Student: The target is a MoaD/ThiS family protein from the Asgard group, possibly a single domain of it: MLIRFKSFGPLRRLLTTSELTLEMPEDATVNDVIHTIIESSGSDARQLLYDSGKFSGNFIVLVNKTDVDRLDGLNTRLSPGDQVIVLPHVQGG

The starting binder is an antibody Fv: VH: QVQLVESGGGLVKPGGSLRLSCAASGFTFRIQLMNWVRQAPGKGLEWVGRIYQKVFGGTTDHAAPVKGRFAISRDDSENTLYLQMNSLKTEDTAVYYCTTPESFPTPDQRKMFHVWGQGTMVTVSS VL: DIQMTQSPSSLSASVGDRVTITCRAGQSVKGNINWYQQKPGKAPKLLIYAADTLTSGVPSRFSGSGSGTDFTLTISSLQREDFATYYCQQLGRVPSFGGGTKVEIK

Where do they meet?

Tutor: The site spans strand residues Met1, Leu2, Arg4 and Leu20 to Met24, a helical face from Asp32 to Ser41, and loops around Pro25 and Pro80. Target residues have no prefix, while H: and L: mark the binder's heavy and light chains, each numbered sequentially. Every structure and binding outcome here is computed, not measured. Each mutant is compared with the working design, the best one so far.

Student: Is H:F56Y, in CDR-H2, tolerated without loss of affinity?

Tutor: No, predicted affinity drops. H:Phe56 rests against Met24, Pro25 and Asp32. Tyrosine adds only a hydroxyl, yet the mutant cannot be placed reliably. That polar tip may be hard to accommodate here.

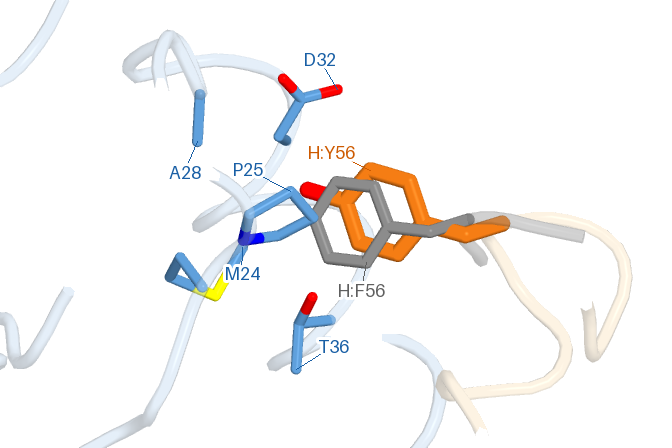
H:F56Y near Met24, Pro25 and Asp32, with the old side chain gray, the new one orange and the target's residues blue. The close-ups each come from a single predicted structure, whose polar contacts are dashed; the text follows the consensus of the predictions, so the two can differ.

Student: Does H:L33R, in CDR-H1, reduce affinity for the target?

Tutor: Yes, predicted affinity falls sharply. H:Leu33 touches Glu23, so a positive charge looks tempting, but no dependable arrangement emerges. Arginine is probably too large for the space.

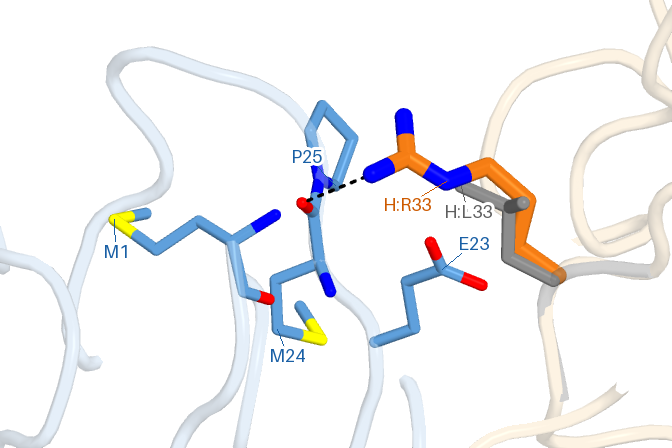
H:L33R near Glu23, Met24 and Pro25.

Student: Say whether H:Q53L, in CDR-H2, hurts or helps binding.

Tutor: It hurts badly in the prediction. H:Gln53 hydrogen-bonds to the backbone of Glu23, and with leucine the binding mode becomes uncertain. A purely hydrophobic side chain may be ill suited to these polar surroundings.

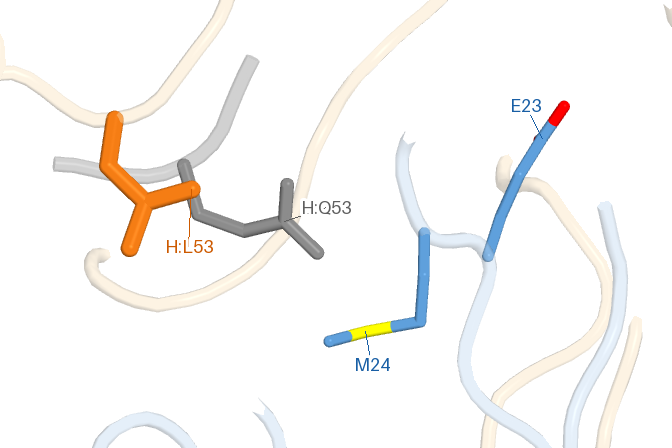
H:Q53L laid onto the earlier design's pose, near Glu23 and Met24.

Student: Would ordering H:I31K, in CDR-H1, give me a better binder?

Tutor: No, expect a much worse one. H:Ile31 lies against Thr36, Glu39 and Ser40 on the helix, and the lysine mutant finds no convincing fit. Compact hydrophobic packing seems worth more here than a charge that might reach Glu39.

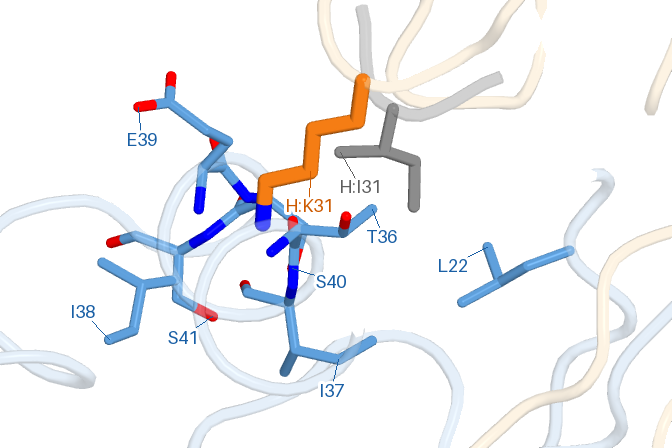
H:I31K laid onto the earlier design's pose, near Thr36, Glu39 and Ser40.

Student: For H:S103Y with L:K30I and L:Y49F, which way does binding move?

Tutor: Steeply downward, as modelled. H:Ser103 in CDR-H3 hydrogen-bonds to Thr21, L:Lys30 in CDR-L1 grazes Pro80, and framework residue L:Tyr49 covers Leu2 and Arg4. The replacements add bulk, remove a charge and remove a hydroxyl, respectively. The mutant has no trustworthy placement, and the blame cannot be divided.

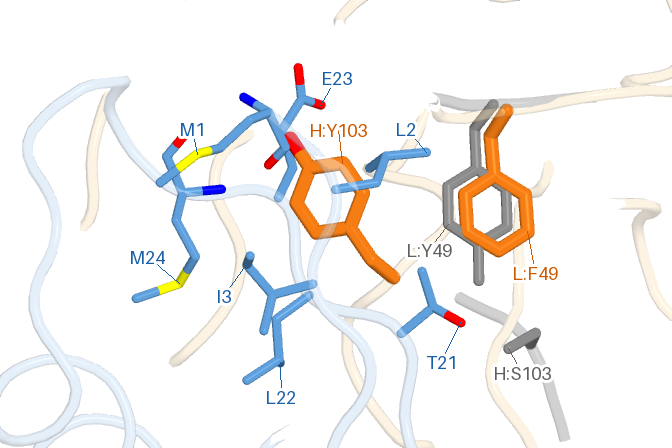
H:S103Y and L:Y49F laid onto the earlier design's pose, near Leu2, Thr21 and Glu23.

Student: Is H:L33A tolerated without loss of affinity?

Tutor: Yes, and predicted affinity even improves greatly. Alanine touches Glu23 as leucine does, while its neighbours gain: H:Arg50 forms a salt bridge with Glu23, H:Tyr52 reaches Met24, and H:Glu102 meets Thr21. Trimming the side chain probably lets the surrounding loops settle against the strand. This becomes the working design.

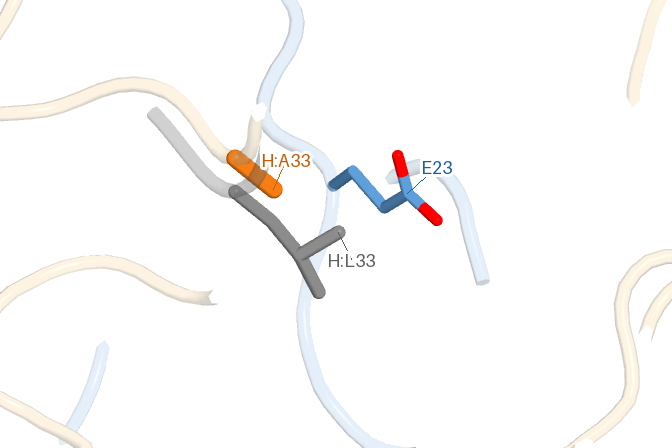
H:L33A beside Glu23.

Student: Does H:I31N reduce affinity?

Tutor: Yes, the predicted decrease is large. Asparagine keeps contact with Thr36 and hydrogen-bonds to Ser40, but gives up isoleucine's packing on Glu39 and Ser40. H:Arg30 also loses its hydrogen bond to the Glu39 backbone, and H:Glu102 leaves Thr21. As with lysine, polarity appears a poor trade for a hydrophobic fit against the helix.

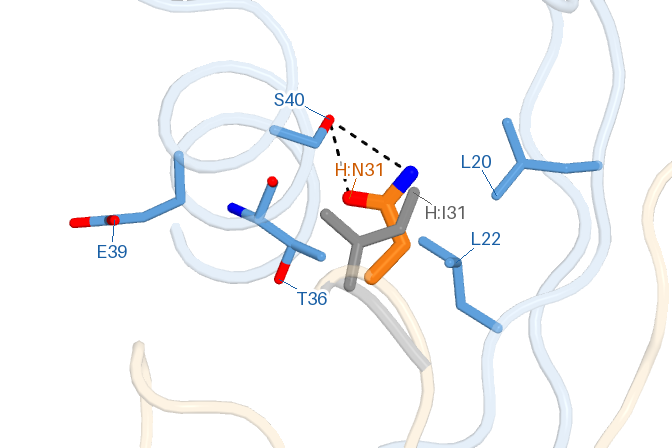
H:I31N near Thr36, Glu39 and Ser40.

Student: Does L:N32S, in CDR-L1, hurt or help?

Tutor: It hurts predicted binding. In the working design, L:Asn32 sits against Met1 and Pro80 and hydrogen-bonds to Glu26. Serine only brushes the first two and loses the bond, presumably because it is too short. A new backbone hydrogen bond between H:Ser103 and Thr21 does not compensate.

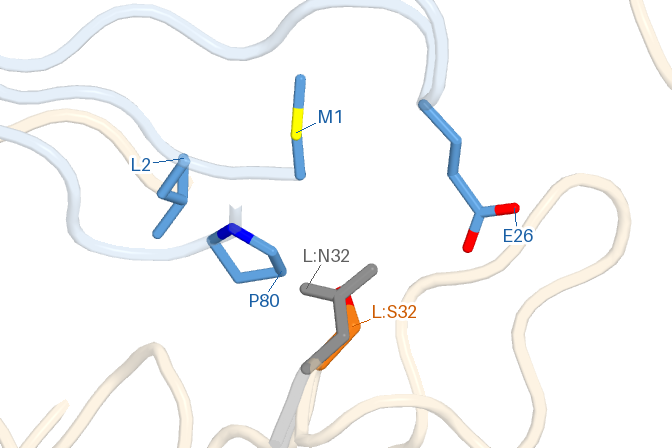
L:N32S near Met1, Glu26 and Pro80.

Student: Would ordering L:P95Y, in CDR-L3, give me a better binder?

Tutor: Yes, it is predicted to be better. The proline has no consistent contact, whereas tyrosine reaches Glu23, lying against it and hydrogen-bonding to it. A phenolic hydroxyl is a good donor for a carboxylate, which may explain the gain, although the H:Arg50 salt bridge and the H:Glu102 contact with Thr21 disappear. L:Tyr95 joins H:Ala33 in the working design.

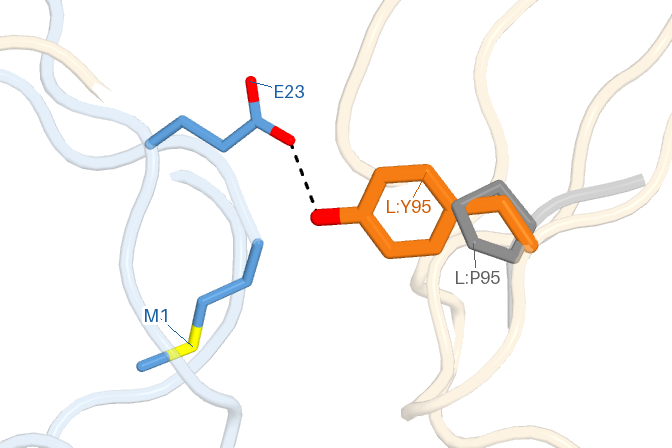
L:P95Y near Met1 and Glu23.

Student: For L:N32Q, what is the direction of any change?

Tutor: Downward: computed binding deteriorates. Glutamine keeps Pro80 and hydrogen-bonds to the Leu2 backbone, but abandons Met1 and Glu26. L:Tyr49 comes away from Leu2 and Arg4, and L:Ala50 from Pro80. The extra methylene seems to displace the light chain, outweighing the restored H:Arg50 salt bridge and added packing around Glu23.

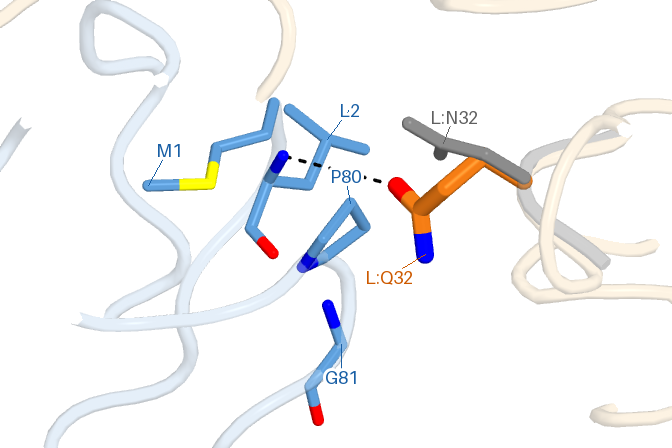
L:N32Q near Met1, Leu2 and Pro80, with the old binder laid onto the new pose.

Student: Is H:F104I, in CDR-H3, tolerated?

Tutor: Yes, with predicted affinity about unchanged. Phenylalanine only skims Thr17, and isoleucine makes no lasting contact, so there is apparently little to lose. The working design stays.

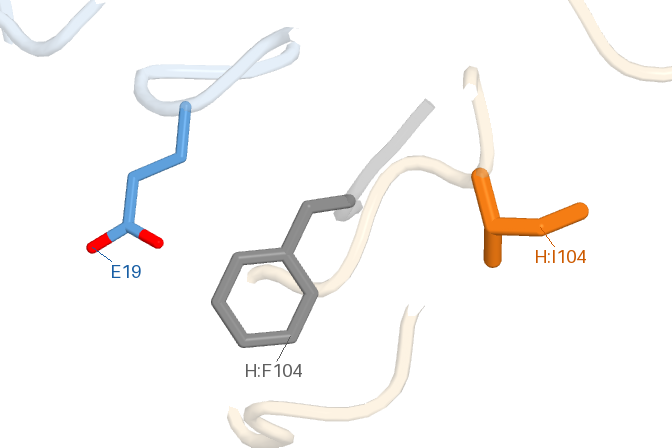
H:F104I near Glu19.

Student: Does H:F104R reduce affinity?

Tutor: No, it seems steady in the prediction. Arginine trades the faint Thr17 contact for packing against Glu19, without a salt bridge. This position at the rim appears indifferent to quite different chemistries, and phenylalanine stays in place.

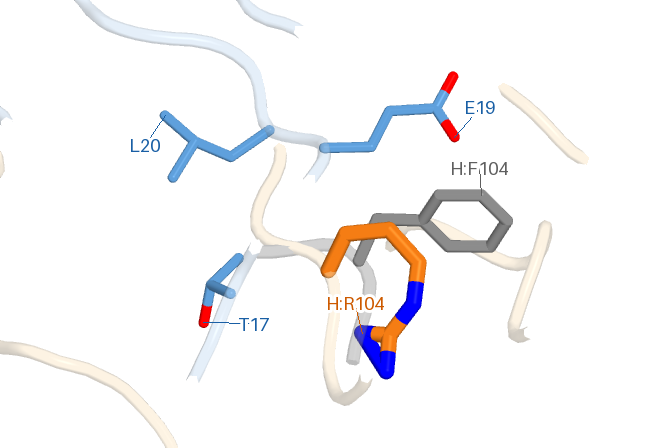
H:F104R near Thr17, Glu19 and Leu20.

Student: Say whether H:A33V hurts or helps.

Tutor: It hurts predicted binding severely. Alanine fits against Glu23, but valine leaves no reliable arrangement. With leucine and arginine also faring poorly, the likely lesson is that even two extra methyl groups crowd this spot.

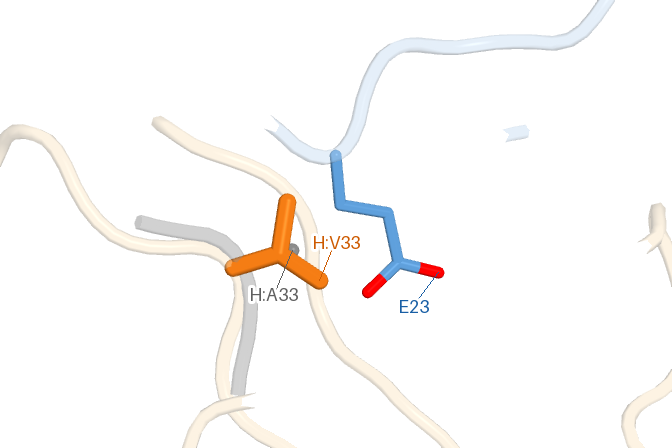
H:A33V beside Glu23.

Student: Would L:N32L be a better binder to order?

Tutor: No, a far worse one by prediction. Leucine touches Leu2, Pro80 and Gly81, but loses Met1 and cannot hydrogen-bond to Glu26. L:Tyr49 leaves Leu2 and Arg4, and H:Gln32 loses its bond to the Thr21 backbone, though H:Arg50 and H:Tyr52 engage Glu23. Serine, glutamine and leucine all forfeit the Glu26 bond, suggesting that asparagine's length and polarity both matter.

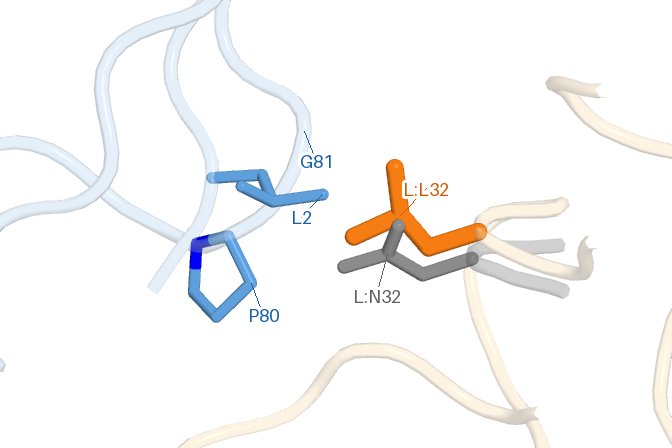
L:N32L near Leu2, Pro80 and Gly81, with the old binder laid onto the new pose.

Student: For H:M112Y, in CDR-H3, which way does binding go?

Tutor: No real change is predicted. Methionine has only a glancing contact with Thr21, and tyrosine finds no steady partner. The position probably contributes little, and the replacement is not kept.

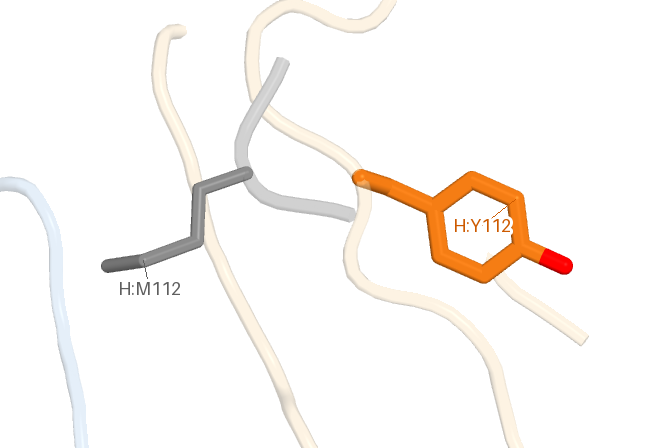
H:M112Y with the old binder laid onto the new pose and no target residue close enough to draw.

Student: Are H:Y52K, L:A50V and L:G92P tolerated together?

Tutor: No, much predicted affinity is lost. In CDR-H2, lysine gives up tyrosine's packing on Met24 and Pro25. In CDR-L2, valine adds Gly81 to alanine's Pro80 contact, while in CDR-L3 proline grazes Glu26 just as glycine does. Elsewhere, H:Phe56 loses Ala28 and L:Tyr49 loses Arg4, though H:Val55 reaches Glu39 and the H:Arg50 salt bridge returns. The missing aromatic ring is a plausible cause, but no mutant isolates it.

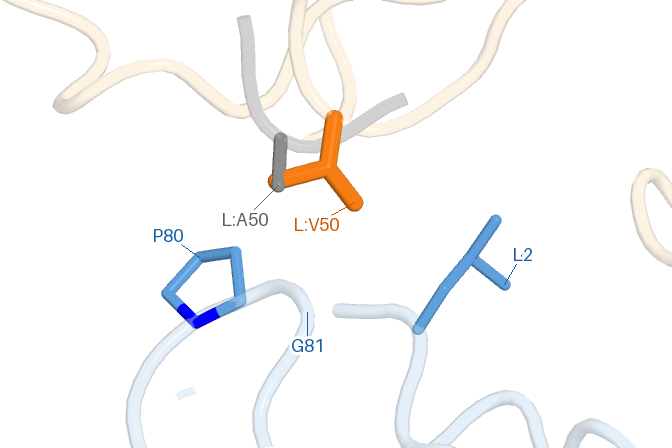
L:A50V near Leu2, Pro80 and Gly81.

Student: Does combining H:Q53N, H:F104R and H:P105E reduce affinity?

Tutor: No, predicted affinity increases. H:Asn53 drops glutamine's bond to the Glu23 backbone and just brushes Thr36. In CDR-H3, neither H:Arg104 nor H:Glu105 holds a contact, whereas the old proline rests on Thr17. The gains lie elsewhere: H:Lys54 packs and forms a salt bridge with Glu39, and H:Phe113 meets Thr21. The loops may be settling differently. H:F104R alone is neutral, but the credit here cannot be assigned to any one replacement. All three are kept.

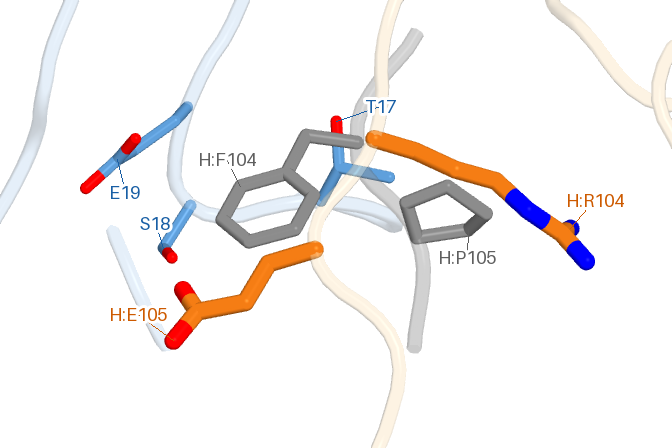
H:P105E and H:F104R near Thr17, Ser18 and Glu19, with the old binder laid onto the new pose.

Student: Which design is best overall?

Tutor: The one carrying H:L33A, H:Q53N, H:F104R, H:P105E and L:P95Y. It is predicted to bind far better than the start, with a confidently modelled interface.

Its sequence is: VH: QVQLVESGGGLVKPGGSLRLSCAASGFTFRIQAMNWVRQAPGKGLEWVGRIYNKVFGGTTDHAAPVKGRFAISRDDSENTLYLQMNSLKTEDTAVYYCTTPESRETPDQRKMFHVWGQGTMVTVSS VL: DIQMTQSPSSLSASVGDRVTITCRAGQSVKGNINWYQQKPGKAPKLLIYAADTLTSGVPSRFSGSGSGTDFTLTISSLQREDFATYYCQQLGRVYSFGGGTKVEIK

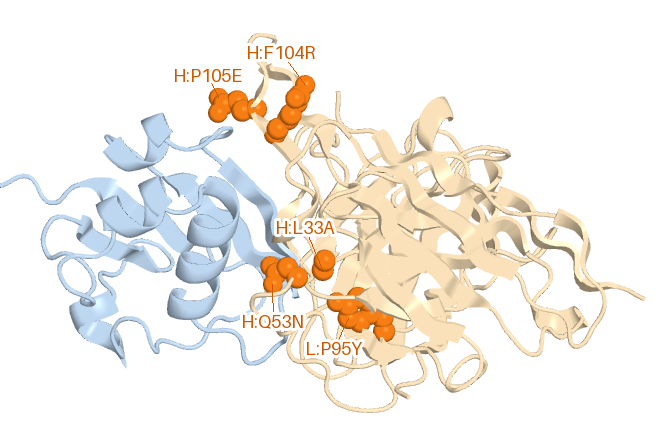
The whole final complex, with the target pale blue, the binder pale orange and side chains that differ from the start as orange spheres.

Student: So what does this target want from a binder?

Tutor: The predictions favor a close fit around Glu23, with a tiny side chain at H:33, packing from H:Pro101, and hydrogen bonds from H:Asn35 and L:Tyr95. Further along that strand, H:Gln32 bonds to the Thr21 backbone. On the helix, they favor hydrophobic H:Ile31 and H:Val55, alongside H:Arg30 bonding to the backbone and H:Lys54 pairing with Glu39. The rings of H:Tyr52 and H:Phe56 cover Met24 and Pro25. In the light chain, asparagine is preferred at L:32, reaching Met1, Glu26 and Pro80, while L:Tyr49 covers Leu2 and Arg4. Position H:53 seems to suit a polar amide, and H:104 and H:112 appear permissive.

The predictions argue against bulk at H:33, polar or charged residues at H:31, leucine at H:53, a hydroxyl on H:Phe56, and changing the length or polarity of L:Asn32. Nor do they reward charge pairing for its own sake: the H:Arg50 salt bridge with Glu23 appears in improved and weakened mutants alike, so the fit of the whole interface seems to count for more.